An arginine on a helix of the target, a TrpR-like YerC/YecD protein from Eubacteriales, lies where CDR1 and CDR3 of the starting nanobody converge. All structures and binding outcomes here come from computation, and none has been measured.

Target sequence, possibly a single domain: MTKQPDERKALLFSAVLSLKTPEECENFFCDLCTKTELREMTKRLWAAKLILEGKKYSEIVEETGLSTATITRVNGSLRDGSEGYMTVLSRILKNTEEGK

Starting nanobody: QVQLQESGGGTVQPGGSLKLSCSAAPEYADRIKYMGWFRQAPGQEREFVAGITIRRGSTYYADSVKGRFTISRDNAMNAVYLQMNSVKAEDTAVYYCAAIMIDPDSSLGIVREYWGQGTQVTVSS

Backbone model:
């Protein structure tokens, strides 16, 4: 880890890790991303959740508007990726009840 | 069908220790990507306790159990263990094993989450 691209990733990850509220997340990602980029990211994460729940691809298309090709890529990341979806979704999906 | 077999539940005194086990059939070892433990106390929603990624071995814990519970996997990659130390009354719950794995009925290699039936842990004096 000694190249310029690694420094840019480190800055981004430090910024994300500093966010403490949903409002801070909204403000930061709205500044960083286009509306389209953010919308696509939220849809992909939601699709990963639905895949883990055992939903059919047709239901996921209906709920997210994503193509089956994109949903297949999300499944591929769940199956063979960097384990990021599994780790995060397993941690947070059962903790959203508090604060409502 | 996919079945996760949990064991090791029971009654333990506050401050004591208990070890939970969860296994899938050995033929599923190559399919398992993540295993974890969840718990549900009466009247509450199910909550995450601990998890481990099978390929990388990275471990994750809920804040309420950090430093007291340890998750580990066996060498065959089809089972996980939860070592529960320094248990408290608030740890009383049904503990469920979960696995994320390639659906054996899917010709396309679609993953999904599977659950065990649960094992009761009761912390009482």
């Amino acid at each position: 880890m000694t190249k310029q691209p690694d420094e840019r990733k480190a800055l981004l990850f430090s910024a994300v890790l500093s966010l403490k509220t949903p409002e801070e997340c909204e403000n930061f990602f709205c500044d960083l991303c286009t509306k389209t980029e953010l919308r696509e990211m939220t849809k992909r994460l939601w699709a990963a959740k639905l895949i883990l729940e055992g939903k059919k691809y047709s239901e996921i298309v209906e709920e997210t508007g994503l193509s089956t090709a994109t949903i297949t890529r999300v499944n591929g990341s769940l199956r063979d990726g960097s384990e990021g979806y599994m780790t995060v979704l397993s941690r947070i999906l059962k903790n959203t009840e508090e604060g409502k | 069908q996919v079945q996760l077999q949990e064991s090791g539940g029971g009654t333990v005194q506050p401050g004591g220790s208990l070890k939970l086990s969860c296994s899938a059939a050995p033929e599923y070892a190559d399919r398992i990507k993540y295993m974890g433990w969840f718990r549900q106390a009466p009247g509450q929603e199910r909550e995450f306790v601990a998890g481990i990624t099978i390929r990388r071995g990275s471990t994750y814990y809920a804040d309420s159990v950090k430093g007291r519970f340890t998750i580990s996997r066996d060498n065959a990659m089809n089972a996980v263990y939860l070592q529960m130390n320094s248990v408290k009354a608030e740890d009383t719950a049904v503990y469920y094993c979960a696995a994320i794995m390639i659906d054996p009925d899917s010709s396309l290699g679609i993953v999904r989450e599977y659950w065990g039936q649960g094992t009761q842990v009761t912390v009482s004096s």

That arginine is R79. The binder's CDR2 lies near E83, and its framework faces the stretch from S90 to K94. Numbering runs sequentially along each chain, without an antibody scheme. Changes are always in the binder, and residues given by letter and number are the target's unless marked otherwise. Each trial is compared with the parent sequence, the best design up to that point.

Trial 1 changes K to E at position 33 in CDR1, where lysine rests against R79 and M86 and forms a salt bridge with D80. The change is predicted to destabilize the complex severely. No reliable binding arrangement emerges, but placing an acid beside D80 is a plausible cause.

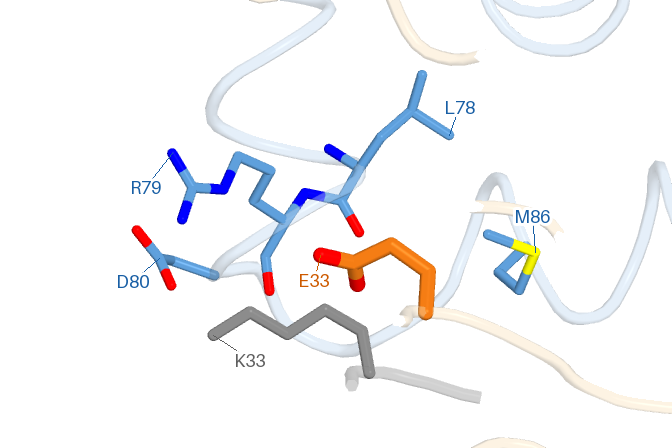
K to E at position 33 near L78, R79, D80 and M86, with the old side chain gray, the new one orange and target residues blue. Throughout, dashed lines are the polar contacts of just the one model drawn; the discussion ignores those that don't recur across predictions.

Trial 2 changes Y to L at position 60 in CDR2, whose ring lies against T87 and R91. Computed binding holds about level. Leucine keeps T87 and gives up R91, while the binder's Y34 gains a hydrogen bond to S90 and its R56 loses a salt bridge with E83. The ring seems dispensable, though these shifts may offset one another.

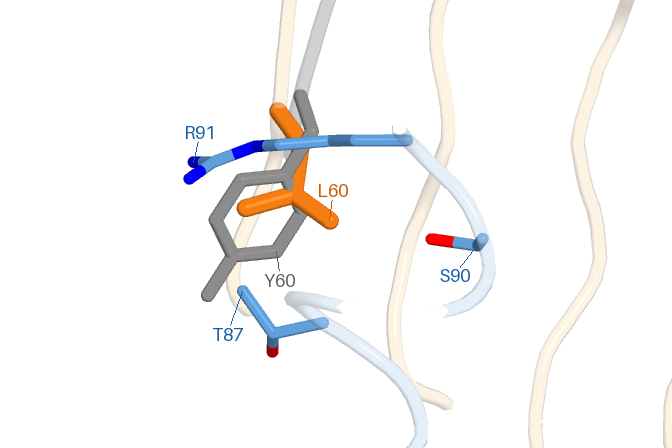
Y to L at position 60, with T87, S90 and R91.

Trial 3 changes E to I at position 113 in CDR3, where glutamate holds L52 through a hydrogen bond between backbones. Computed binding goes up, and this design becomes the parent sequence. Isoleucine retains the bond and adds side-chain packing on L52, which probably suits a nonpolar neighbor better than a carboxylate does. The binder's Y34 also bonds to S90, and its W115 meets T96.

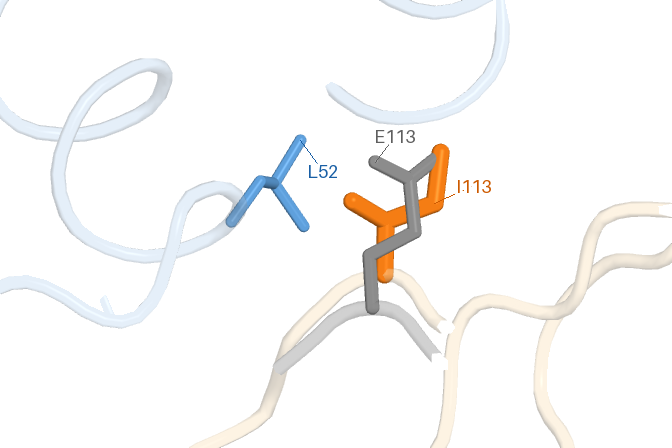
E to I at position 113, beside L52.

Trial 4 changes Y to A at position 60, where tyrosine still contacts T87 and R91. The variant scores below the parent sequence. Alanine leaves T87 and only grazes R91, so lost packing may be the cost in this particular background.

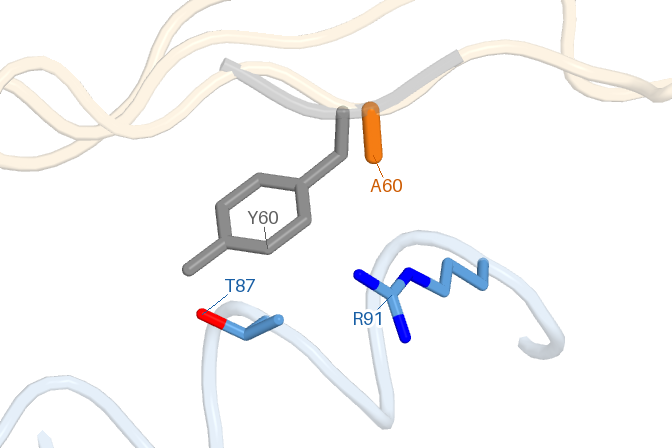
Y to A at position 60, with T87 and R91.

Trial 5 changes I to L at position 100, a CDR3 residue that sits against L52 and M86. Computed binding goes down sharply, and the complex cannot be modelled with confidence. Both side chains are nonpolar and equal in size, which suggests that the position of isoleucine's branch matters to the fit or to the loop's shape.

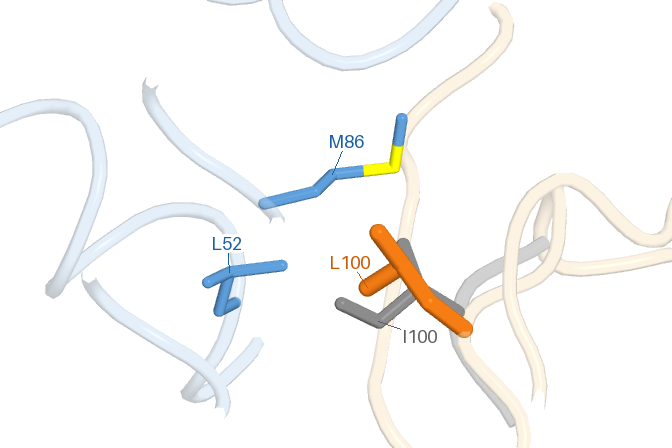
I to L at position 100, with L52 and M86.

Trial 6 changes Y to D at position 34 in CDR1. The tyrosine lies on M86 and S90 and hydrogen-bonds to the latter. This change is predicted to destabilize the complex. Aspartate reaches only M86, probably because it is too short to span both. The binder's F48 and Y60 pick up contact with S90, apparently without making up the loss.

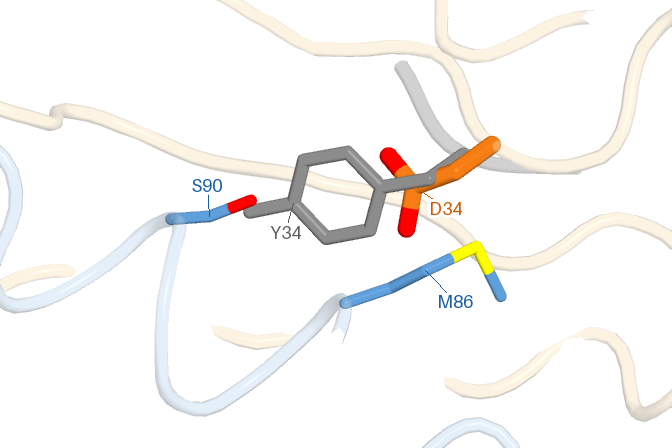
Y to D at position 34, with M86 and S90.

Trial 7 changes R to I at position 112 in CDR3, where arginine touches L52 and G54. The design scores below the parent sequence. Isoleucine touches the same residues, so local contacts do not explain the drop. The binder's G109 loses its backbone bond to R79 and its W115 leaves T96, hinting at a shift in the loop.

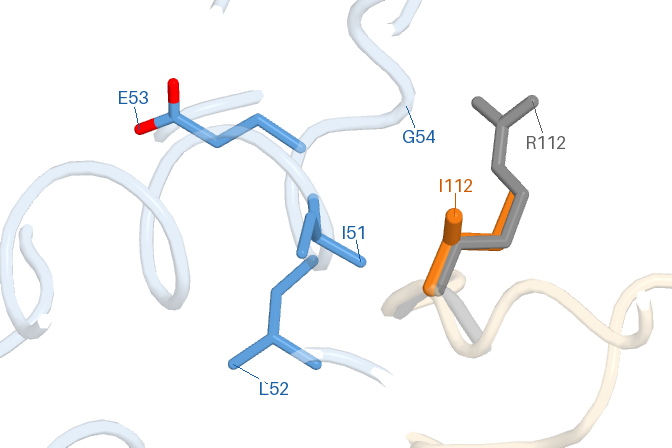
R to I at position 112, alongside I51, L52, E53 and G54.

Trial 8 changes I to L at position 113, where isoleucine has both packing and a backbone bond with L52. Predicted stability is essentially unchanged. Leucine preserves both interactions, although the binder's R112 slips off L52. Branching appears to matter little here.

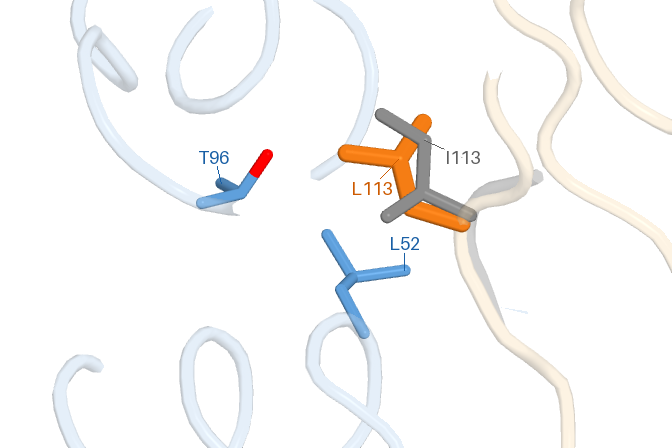
I to L at position 113, with L52 and T96.

Trial 9 changes I to R at position 113, again replacing the isoleucine that lies on L52. The result scores above the parent sequence and takes its place. Arginine keeps the L52 interactions, extends to L93 and hydrogen-bonds to the backbone of S90 and L93. Its length probably lets it link two target helices. Nearby, the binder's F38 trades S90 for K94.

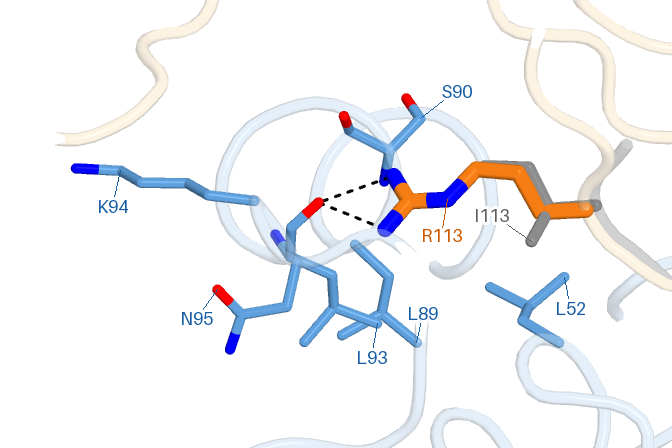
I to R at position 113, with L52, L89, S90, L93, K94 and N95.

Trial 10 changes R to W at position 113, where arginine spans L52 and L93 and bonds to the backbone of S90 and L93. The change is predicted to stabilize the complex, and it is carried forward in the parent sequence. Tryptophan gives up those side-chain hydrogen bonds but keeps the backbone link to L52 and lies against L52, S90 and L93. The binder's F38 and F48 also settle on S90, while its R56 loses the E83 salt bridge. A broad ring likely fills this largely nonpolar space better than a flexible, charged chain.

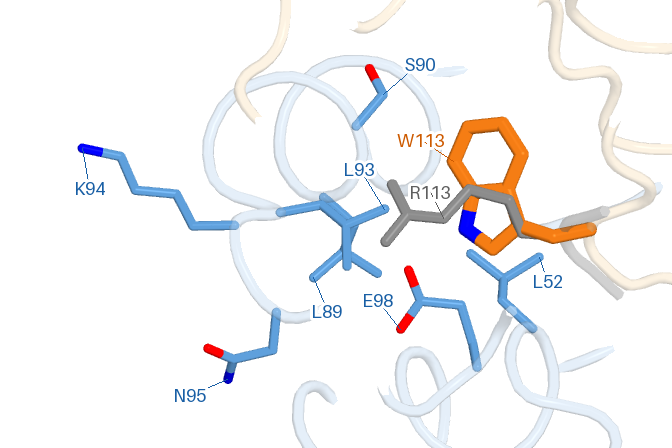
R to W at position 113, with L52, L89, S90, L93, K94, N95 and E98.

Trial 11 changes K to R at position 33, where lysine pairs with D80 and touches R79 and M86. Computed binding stays about the same. Arginine keeps the salt bridge and M86 contact and hydrogen-bonds to the backbone of R79. Either base seems able to satisfy D80.

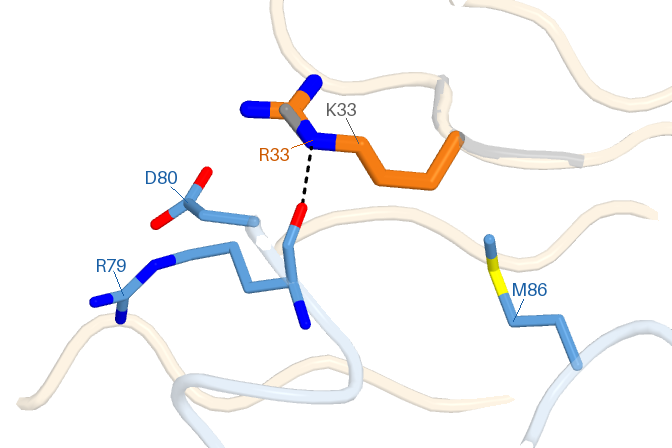
K to R at position 33, with R79, D80 and M86.

Trial 12 changes Y to I at position 34, replacing the ring that covers M86 and bonds to S90. The variant scores far below the parent sequence. Like aspartate, isoleucine retains only M86, and this time the binder's F38, W113 and W115 all lose L93. A new bond from the binder's Y60 to S90 does not rescue it. Tyrosine's reach to S90 may help seat the neighboring aromatic residues.

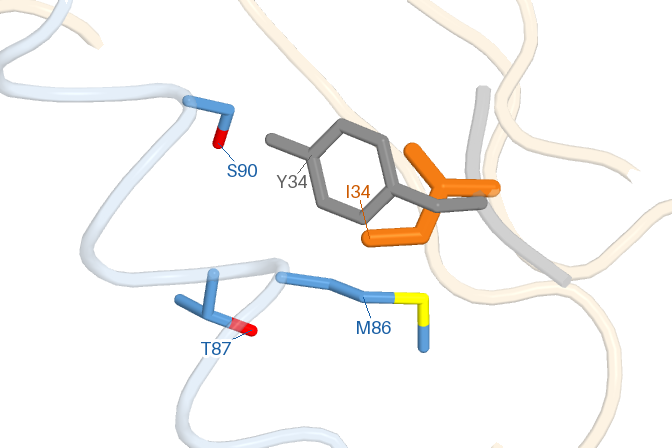
Y to I at position 34, with M86, T87 and S90.

Trial 13 changes Y to F at position 60, where tyrosine now contacts just T87. The two designs score about alike. Phenylalanine lies on T87 and R91, suggesting that the hydroxyl contributes little.

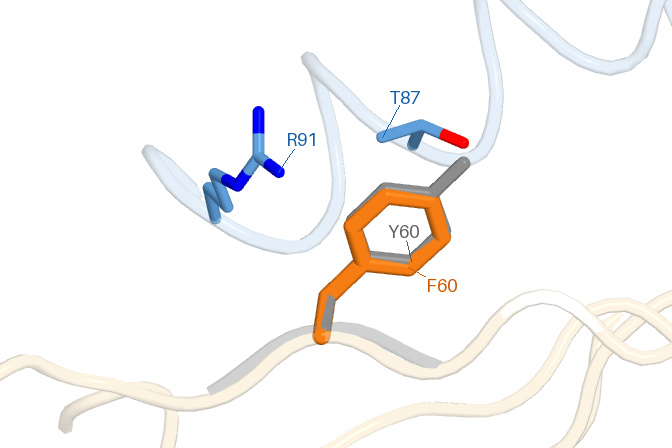
Y to F at position 60, with T87 and R91.

Trial 14 changes K to E at position 33, now with tryptophan at 113, replacing the lysine that contacts R79, D80 and M86. Computed binding goes down steeply. Glutamate still touches R79 and M86, but its negative charge sits close to D80. Since lysine and arginine both serve, the likely cause is a salt bridge turned into repulsion.

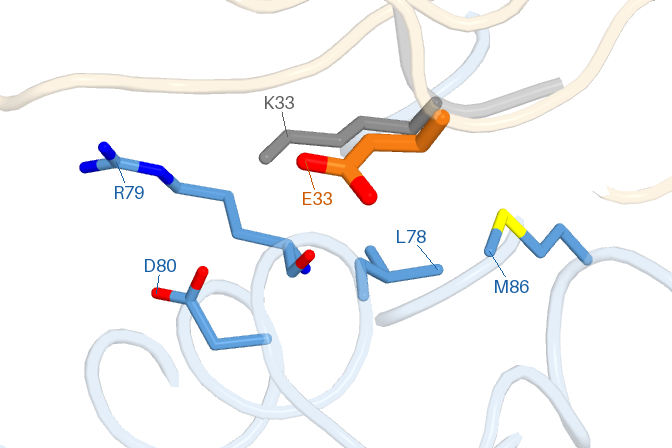
K to E at position 33, with L78, R79, D80 and M86.

Trial 15 changes R to K at position 55 in CDR2. The arginine hydrogen-bonds to the backbone of G81 and, through its own backbone, to E83. There is little change in computed binding. Lysine reproduces both bonds and adds packing on E83, while the binder's R56 leaves S82. Either long donor appears adequate for this target loop.

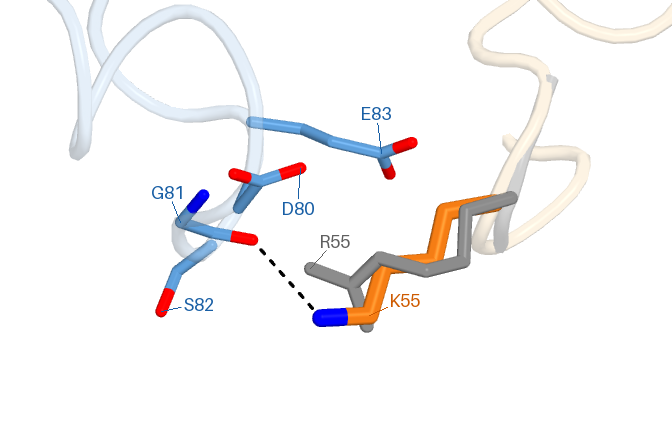
R to K at position 55, with D80, G81, S82 and E83.

Trial 16 changes I to N at position 54, a CDR2 residue that only brushes E83. The design scores level with the parent sequence. Asparagine is just as peripheral, which probably explains why polarity makes so little difference.

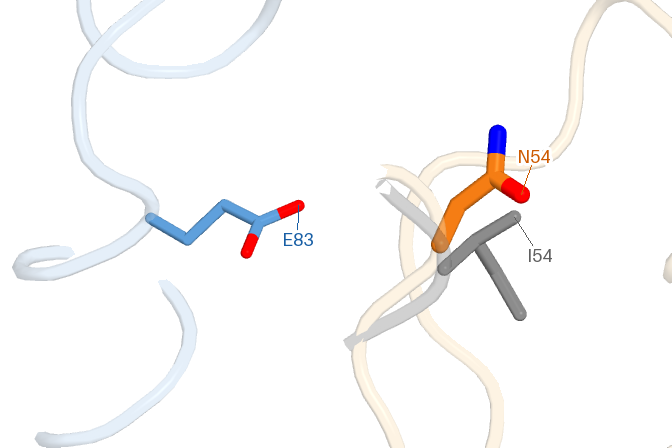
I to N at position 54, near E83.

Trial 17 changes Y to G at position 60, removing the side chain that rests on T87. Computed binding is about unchanged. Glycine makes only glancing contact with R91. Size alone therefore cannot explain the earlier drop with alanine. That parent sequence had isoleucine at 113 and tyrosine touching R91 as well, so the background may matter.

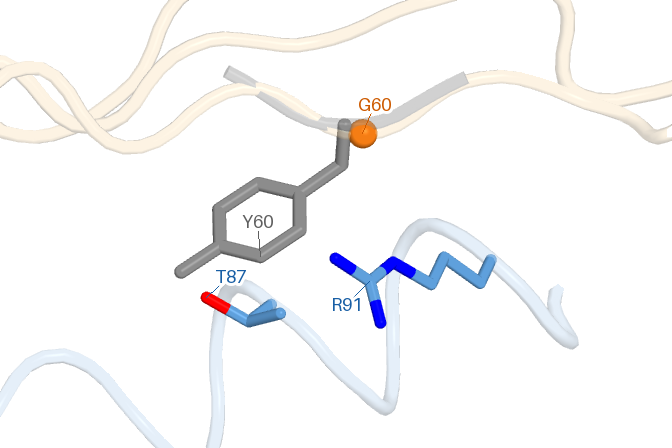
Y to G at position 60, with T87 and R91.

Trial 18 changes G to R at position 109 in CDR3, where the backbone hydrogen-bonds to N75 and R79. The change is predicted to leave stability much as it was. Both bonds survive, and arginine packs against R79 while bringing like charges together. The added contact and the repulsion may cancel.

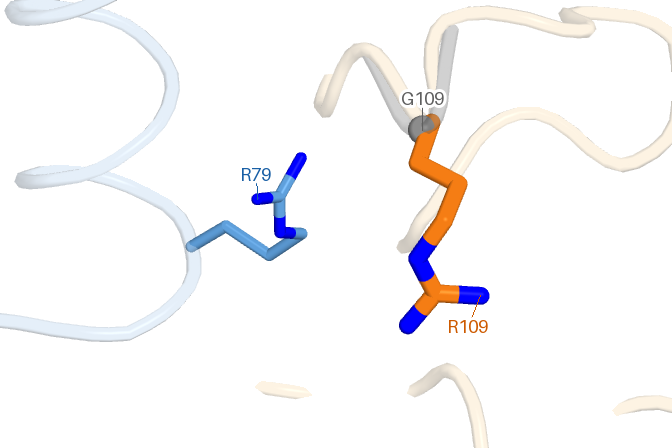
G to R at position 109, beside R79.

Trial 19 changes S to R at position 58 in CDR2, where serine has no consistent contact with the target. Computed binding hardly moves. Arginine finds no lasting partner either, so the position probably lies outside the interface.

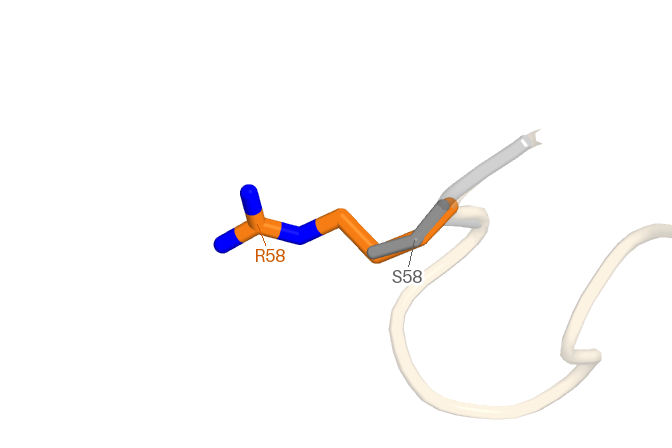
S to R at position 58, with no target residue close enough to draw.

The best design is that of trial 10, which scores far above the start and has a confidently predicted interface. Its only difference is E to W at position 113, reached by way of isoleucine and arginine.

Final nanobody: QVQLQESGGGTVQPGGSLKLSCSAAPEYADRIKYMGWFRQAPGQEREFVAGITIRRGSTYYADSVKGRFTISRDNAMNAVYLQMNSVKAEDTAVYYCAAIMIDPDSSLGIVRWYWGQGTQVTVSS

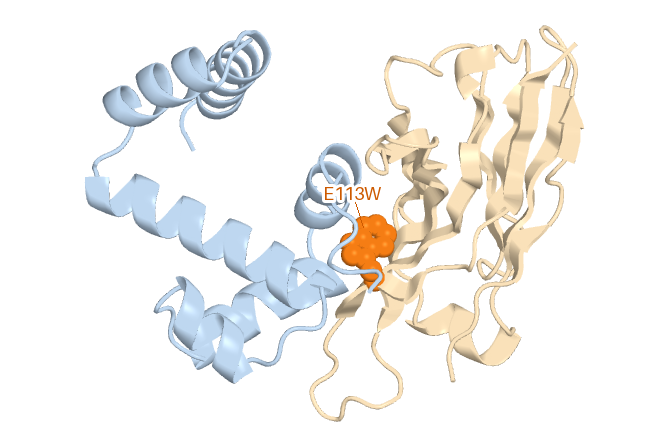
The whole final complex, with the target pale blue, the binder pale orange and the side chain that differs from the start as orange spheres.

The predictions favor a binder that covers the surface formed by L52, M86, S90 and L93. Binder position 113 does best with a large side chain that bridges L52 and L93 while its backbone stays bonded to L52, and tryptophan leads among those tried. The model also prefers tyrosine at 34, reaching from M86 to S90, and isoleucine at 100, against L52 and M86. At the polar edge it favors lysine or arginine at 33 opposite D80. Arginine at 112 is preferred to isoleucine for less clear reasons, and the best design keeps CDR3's backbone bonds to N75 and R79.

The changes to avoid, by these predictions, are an acid at 33, a shorter replacement for tyrosine at 34, and even the conservative leucine at 100. Binder positions 54, 55, 58 and 109 accept the substitutions tried with no computed gain, as does position 60 once tryptophan occupies 113.